Designing a small binder for a bacterial GntR family regulator

The site on this GntR family transcriptional regulator from Pseudomonadota is largely helical, and it mixes exposed hydrophobic side chains with glutamates, arginines and asparagines. A binder has to cover the greasy parts without stripping water from polar groups that it cannot pair with. Ours is a 90-residue minibinder. All the structures and outcomes below are predictions from computation, and none has been checked by experiment.

Target sequence: MNAETLNIESARRTTADDIFERLRADIVSLQLPPGTKLSEAEVARKFDVSRQPVREAFIRLGNMNLVQIQPQRATIVRRISRSEILEARFIRTAVETEIVRRACKAYTPAQEKAFESNLEQQQAAVLAMDLDRFNTADYAFHRLICVTAGCEFAFKTIAENKVYVDRLCMLSLSSKAGQQEVYDDHVEIFERLRAGDEEGLVAATRLHLSRLNETLDQAQQQYPAYFED

Starting binder: DEDDEEREEIMEEAMEFLKEYLKFGGDGKNPKFEEAIMEVLKDAMEDMDIEELKKLAKALMKIRGIREEAKYENRDDDDDDDYRRRRWRF

Co-folded model of the target and the binder:
Amino acid sequence: MNAETLNIESARRTTADDIFERLRADIVSLQLPPGTKLSEAEVARKFDVSRQPVREAFIRLGNMNLVQIQPQRATIVRRISRSEILEARFIRTAVETEIVRRACKAYTPAQEKAFESNLEQQQAAVLAMDLDRFNTADYAFHRLICVTAGCEFAFKTIAENKVYVDRLCMLSLSSKAGQQEVYDDHVEIFERLRAGDEEGLVAATRLHLSRLNETLDQAQQQYPAYFED
Amino acid sequence: DEDDEEREEIMEEAMEFLKEYLKFGGDGKNPKFEEAIMEVLKDAMEDMDIEELKKLAKALMKIRGIREEAKYENRDDDDDDDYRRRRWRF
């Protein structure tokens, strides 16, 4: 990628895109902690912009369930909901166990290179402690399983339910040990998949998803003020 | 028997929400897949005690409430075409 291409991509970002990315990063990193009240007017003044791009950014954050927008009330950074995370895991478990069964039946050596490449990207991200790169490769891993199963349509549902845990994942995956544990789970899942071990694959998938309980317990113990119950 | 009736009512409400939720994700074009998922969810909920079911149903209704409020605020603010951005279309 040359310098001219880089400049063109930078010039295409809008003011609303910049505000959204800045606020999202601050919310996910907990620099804007749960319970923080966000005012369109105050944010507009802080960034020296009109209120319109701020409103657009707030709507985008609300669609990601990071803030709660109410008619004629301040927008509030949401606390992490234990029940919503567990509900999201419940849905993910049902969807992903069905998908991995179908992937196991459909798997051929033709898929091996794509999975190995993805796992190499995950390992590189772990070694670099690059959480954004790791998270991107994690989503891609789940998409590969859906594609292998002939169920690419289902990836949207999986991704939508992963959004509920993004802040929790940022807390738990900020360490090399946390990223390593998720990577090791994905390696095991792929090993069961290419071995044709359907029941082992389902068990590995369930174990991987179940680790969210321990992560949630540890995070809530360490940061009780960030959780709403 | 009264606990059985309350349990069945909670199950029915939760299943109805999940059926509509999965329909949003799939627009009804994959009925065999959707049916398989609903059976897995039903089996899992049948293994829950009534207190676990109540917590699940409460979480589902809370998510519905948050999404309804986001839609309402978005619609009220979007009655002027010039202000609306196509932020989520890409």

At the start, the binder's second helix lies along the target from Phe90 to Phe153. Its first helix reaches target Ile91 and Asn161, and its third passes target Glu84 and Glu87. Each mutant is made from, and compared with, the best design so far, called the incumbent.

The first mutant combines L41H, R67L, Y83L and W88L, and predicted binding is greatly reduced. No reliable pose emerges. Of these binder residues, only Leu41 had steady contacts, against target Phe90 and Ala94. A polar histidine may suit that patch poorly, although the other substitutions could also be responsible.

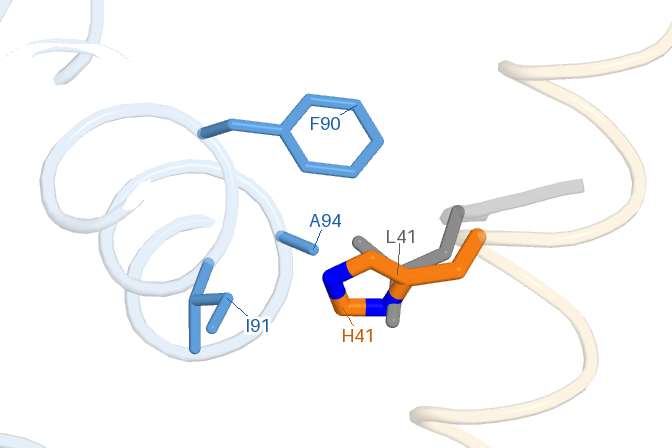
L41H near target Phe90, Ile91 and Ala94, with the mutant laid onto the earlier pose; the old side chain is gray, the new one orange and the target's residues blue. Dashes in these pictures mark polar contacts in a single prediction; the discussion ignores those that don't recur across predictions.

Making F33Y, E73Q, Y83F and R85L together is expected to reduce affinity sharply. Binder Phe33 had nestled among target Glu98, Ile99, Arg102, Cys151, Phe153 and Ala154, while binder Glu73 rested on target Ile69. The mutant has no dependable pose. One possibility is that tyrosine's hydroxyl finds neither room nor a partner where the phenylalanine sat.

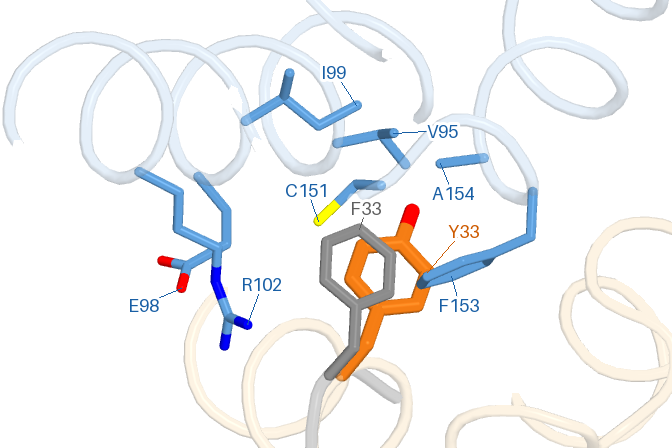
F33Y overlaid on the earlier pose, among target residues including Ile99, Arg102 and Phe153.

With L41F alone, predicted binding is essentially unchanged. The ring keeps leucine's contacts with target Phe90 and Ala94 and adds Ile91 as the pose shifts. The position seems to accept a larger hydrophobe without profiting from it, so Leu41 stays.

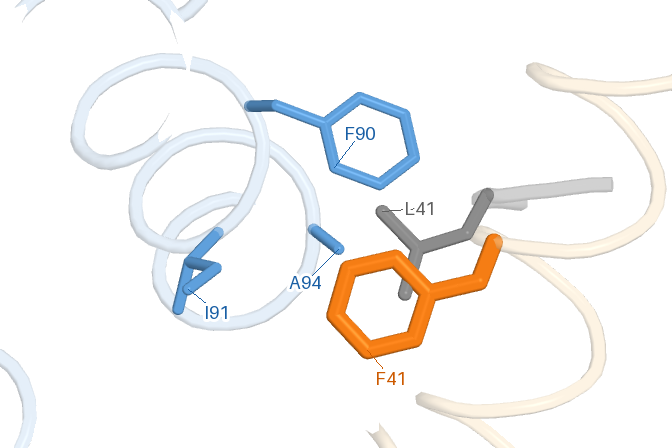
L41F beside target Phe90, Ile91 and Ala94.

L18Y, in the first helix, makes the modelled interaction stronger. Leucine touched only target Ile91, whereas tyrosine covers both Phe90 and Ile91 and hydrogen-bonds to target Glu87. It probably suits this border because its ring can bury nonpolar surface while its hydroxyl meets a carboxylate. Binder Leu41 gains contact with target Ile91 as binder Tyr21 loses it, and binder Ile66 reaches target Arg78. This mutant becomes the incumbent.

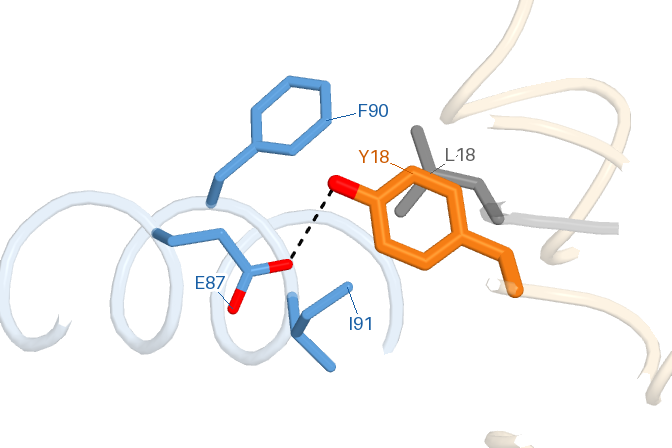
L18Y with target Glu87, Phe90 and Ile91.

Next come N30L, A70N, W88F and the binder's own F90A, and the modelled interaction gets much weaker. Binder Asn30 had leaned on target Phe153, binder Ala70 and Trp88 only grazed the region around target Ile59, and binder Phe90 had no regular partner. These modest contacts do not explain why the pose becomes uncertain.

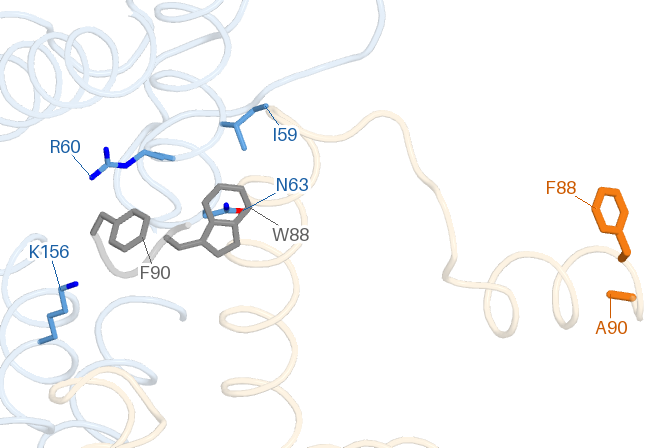
Binder F90A and W88F laid onto the earlier pose, near target Ile59, Arg60, Asn63 and Lys156.

A44Y is expected to reduce affinity. Alanine touched target Phe90, and tyrosine extends that contact to Thr93 and Ala94, but binder Leu56 loses its hold on target Phe90. The big ring may disturb the packing of its neighbours, a reminder that touching more of the target need not help.

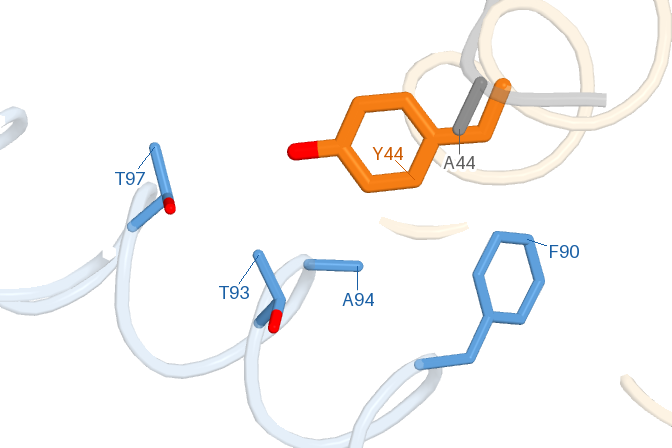
A44Y beside target Phe90, Thr93, Ala94 and Thr97.

For L22A, F33Y, L60F and E69R together, predicted binding is reduced. The binder adopts a different pose, in which Tyr33 leaves phenylalanine's niche to lie on target Phe153 and Lys156 and hydrogen-bond to Thr157. Binder position 22 loses target Ile91, position 60 moves from target Glu87 to Ile91, and position 69 remains peripheral. The new hydrogen bond apparently does not compensate for the rearrangement, which cannot be pinned on one substitution.

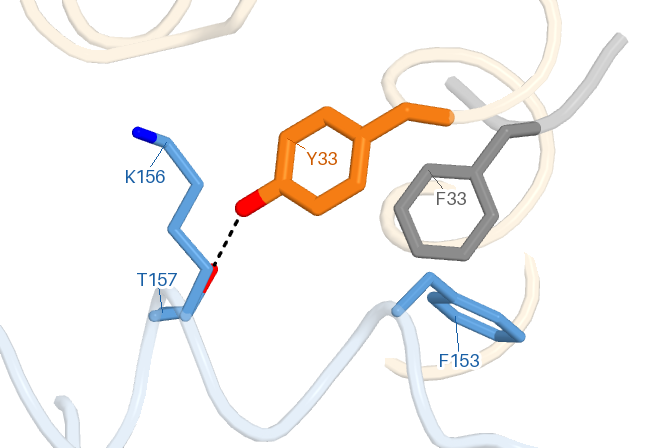
F33Y with target Phe153, Lys156 and Thr157, the old binder laid onto the new pose.

The combination L22H, F24Y, K62E and A70G weakens the modelled interaction severely, leaving no trustworthy pose. Binder Leu22 had covered target Ile91, and binder Phe24 lay on target Val95, Phe153 and Thr157; both become more polar. Binder Lys62, though close to target Arg78, formed salt bridges with target Glu84 and Glu228, which a glutamate would be likely to repel. Glycine may also loosen the third helix. Any of these could contribute.

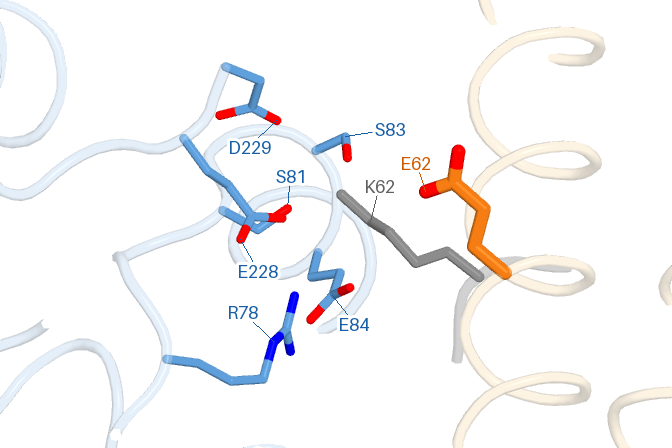
K62E overlaid on the earlier pose, near target Arg78, Ser81, Glu84 and Glu228.

D80Y, D81M and R85D, all in the fourth helix, leave predicted binding about where it was. None of the old residues had a lasting contact, and the new tyrosine and methionine merely brush target Gln72. The pose shifts and binder Lys23 gains a backbone hydrogen bond with target Thr157, but the incumbent stands.

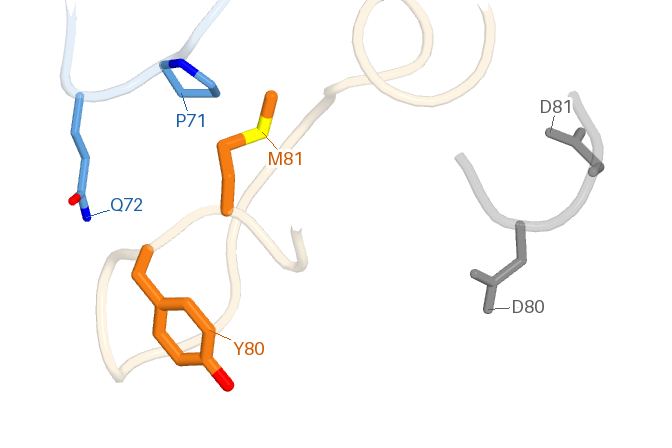
D80Y and D81M near target Pro71 and Gln72, with the old binder laid onto the new pose.

When G26L, L41A and K42V are combined, expected affinity falls steeply. No convincing pose is found. Alanine is probably too short to replace binder Leu41 against target Phe90, Ile91 and Ala94, which fits the results with histidine and phenylalanine if this position needs a sizeable hydrophobe. However, losing the flexible loop residue Gly26 could also matter, even though neither it nor binder Lys42 made steady contact.

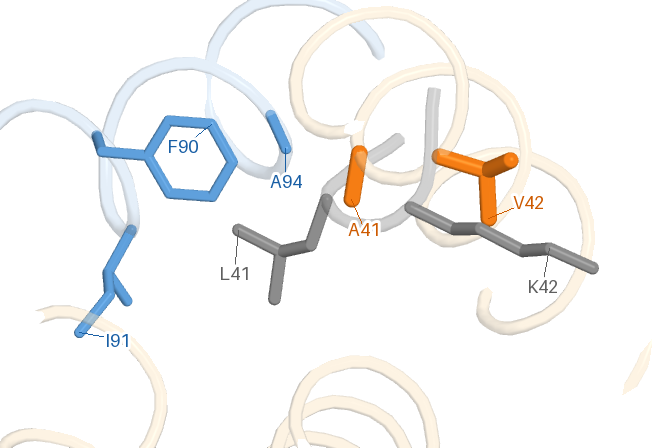
L41A and K42V with target Phe90, Ile91 and Ala94.

A44I produces no appreciable change in predicted binding. Like tyrosine before it, isoleucine adds target Thr93 and Ala94 to Phe90, but this time binder Leu56 keeps its contact. In the shifted pose, binder Val40 gains target Thr97, while binder Leu41 loses target Ile91 and binder Lys62 loses a hydrogen bond to target Ser81. Moderate bulk seems tolerable here, and Ala44 is retained.

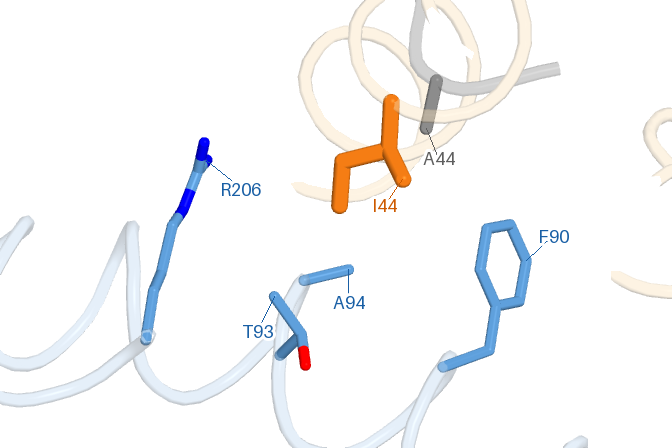
A44I near target Phe90, Thr93, Ala94 and Arg206.

I63R, E73Q and R87M together are expected to enhance affinity. Binder Ile63 had simply rested against target Glu84. Arginine forms a salt bridge with target Glu87, hydrogen-bonds to Asn161 and Tyr164, and lies against the Tyr164 side chain. A long, positively charged hydrogen-bond donor is a natural match for this polar cluster, so it is the likeliest contributor, though it is not tested alone. Binder Gln73 adds target Ile59 to its contact with Ile69, and binder Met87 has no steady partner. Binder Tyr21 also regains target Ile91 and bonds to Glu160, while the Leu41 contact with target Ile91 and the Lys62 bond to target Ser81 disappear. All three substitutions pass into the new incumbent.

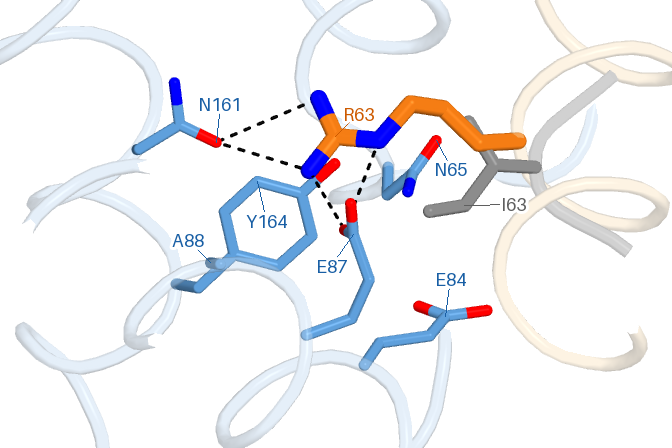
I63R among target residues including Glu84, Glu87, Asn161 and Tyr164.

The modelled interaction is about as strong with Y83E as without it. Neither side chain engages the target consistently. Despite a shifted pose that restores the bond from binder Lys62 to target Ser81, the substitution is not kept.

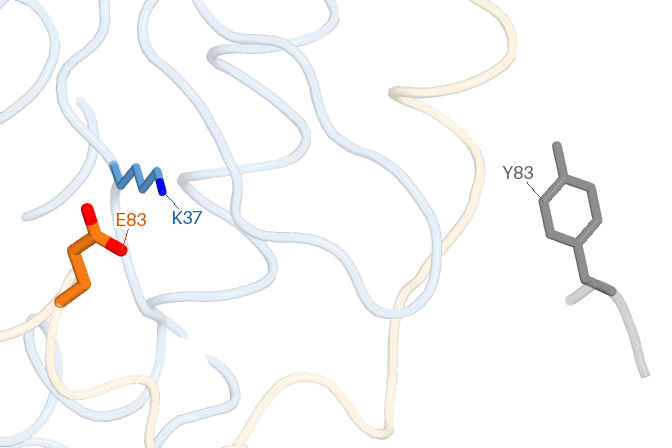
Y83E and target Lys37, with the old binder laid onto the new pose.

V40L, R63V, D76R and D77N bring a large drop in predicted binding. The pose can no longer be assigned with confidence. Valine cannot reproduce the bonds from binder Arg63 to target Glu87, Asn161 and Tyr164, and leucine might crowd target Ala94 where binder Val40 sat. The two aspartates had no regular contacts. Losing arginine is a plausible cause, but the earlier designs bound in the model without it, so it may not be the whole story.

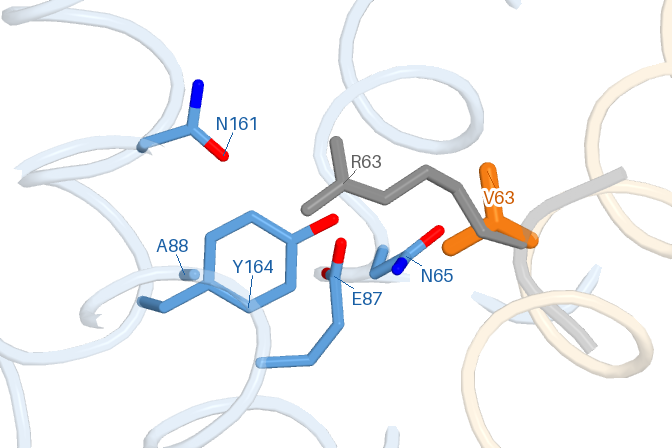
R63V laid onto the earlier pose, near target Glu87, Asn161 and Tyr164.

With N30D, F33W, A36P and R63L, the modelled interaction gets weaker. The binder sits differently: Asp30 no longer touches target Phe153, Trp33 retains only Phe153 from its former niche, and Pro36 moves from target Glu98 to Phe153. Binder Leu63 lies against target Glu84, Glu87, Ala88 and Ile91 with none of arginine's polar bonds. An oversized ring, a proline within a helix and the missing salt bridge are all reasonable suspects.

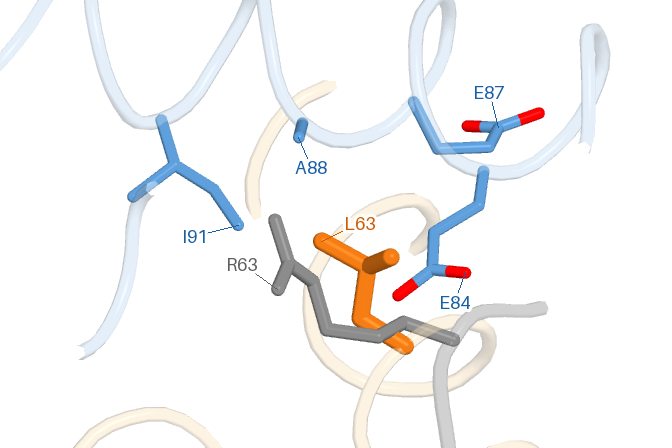
R63L with target Glu84, Glu87, Ala88 and Ile91, the old binder laid onto the new pose.

Predicted binding is improved by N30Q, F33L, L60M and A70I together. Binder Gln30 preserves the contact with target Phe153. Binder Leu33 keeps target Ile99, Arg102 and Phe153 while giving up Glu98, Cys151 and Ala154. Binder Met60 only skims target Glu87, which leucine had pressed against, and binder Ile70 turns a glancing approach to target Asn63 into real packing. Elsewhere, binder Tyr18, Val40 and Ala59 gain packing against target Glu87, Glu98 and Glu84, respectively. A smaller residue at 33 may let the helices settle more snugly, consistent with the poorer tyrosine and tryptophan mutants, but no substitution is isolated. This mutant takes over as the incumbent.

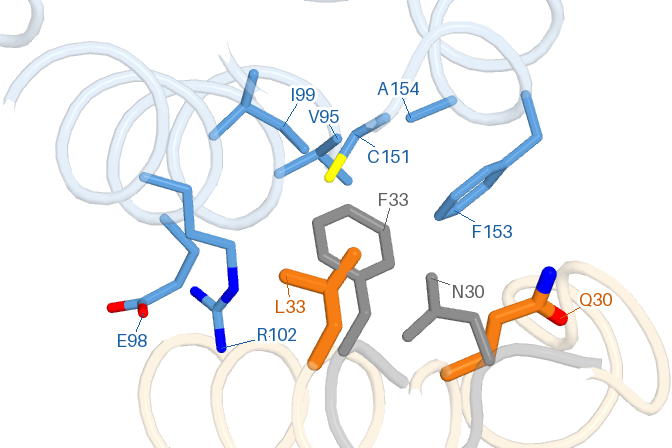
F33L and N30Q near target residues including Glu98, Ile99, Arg102 and Phe153.

R84F is expected to leave affinity much the same. Neither arginine nor phenylalanine at this fourth-helix position holds on to the target, so the incumbent remains.

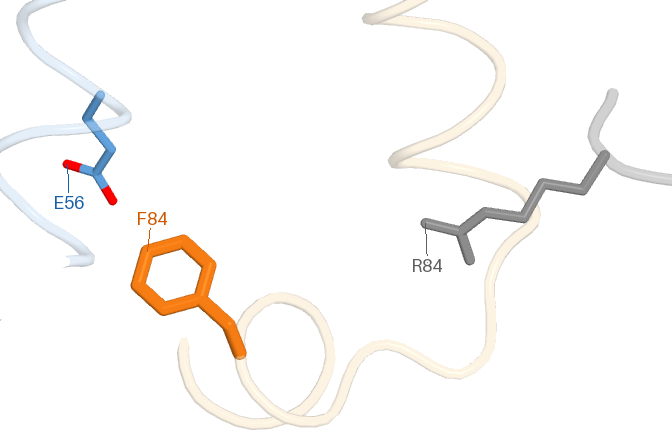
R84F and target Glu56, with the old binder laid onto the new pose.

Combining K55I, R84F and W88A likewise has little effect on predicted binding. Binder Ile55 packs against target Ser83, which lysine scarcely reached, while binder positions 84 and 88 lack steady contacts before and after. The extra packing brings no evident benefit, and these substitutions are set aside.

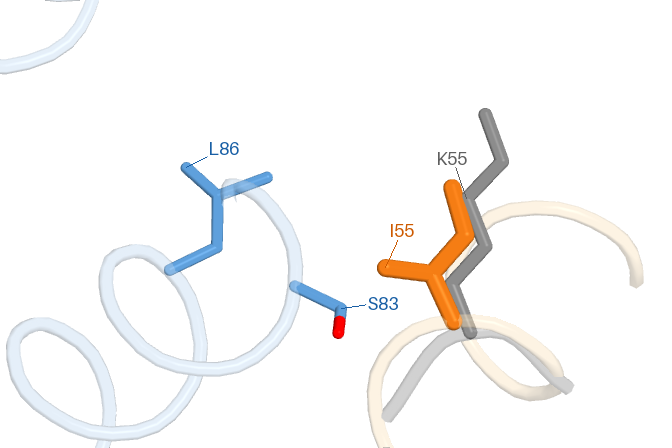
K55I beside target Ser83 and Leu86.

The best design overall carries L18Y, N30Q, F33L, L60M, I63R, A70I, E73Q and R87M. Its interface is modelled with confidence, and its predicted binding is greatly improved over the start.

Final binder: DEDDEEREEIMEEAMEFYKEYLKFGGDGKQPKLEEAIMEVLKDAMEDMDIEELKKLAKAMMKRRGIREEIKYQNRDDDDDDDYRRRMWRF

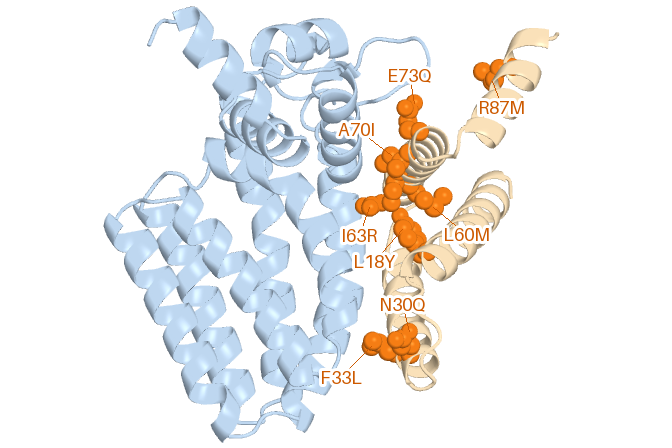
The final complex, with the target pale blue, the binder pale orange and side chains that differ from the start shown as orange spheres.

The predictions favor a continuous hydrophobic surface over target Phe90, Ile91, Ala94 and Val95, supplied here by binder Tyr18, Tyr21, Ile37, Val40, Leu41, Ala44, Met45, Met48 and Leu56. Binder position 41 appears to need a substantial nonpolar side chain, and position 44 a small or medium one. Around target Phe153, the favored arrangement has binder Phe24 and Gln30 alongside leucine at 33, where phenylalanine is also accommodated.

Along the polar border, the predictions favor side chains that both pack and hydrogen-bond: binder Tyr18 for target Glu87, binder Tyr21 for target Glu160 and Asn161, and binder Arg63 for target Glu87, Asn161 and Tyr164. Of these, only Tyr18 is supported by a single substitution.

The predictions argue against tyrosine at binder position 44. Less certainly, because they appear only in combinations, they also disfavor tyrosine or tryptophan at 33, histidine or alanine at 41, alanine or histidine at 22, glutamate at 62, and a return to a hydrophobe at 63. Changes confined to the binder's fourth helix offer little predicted gain.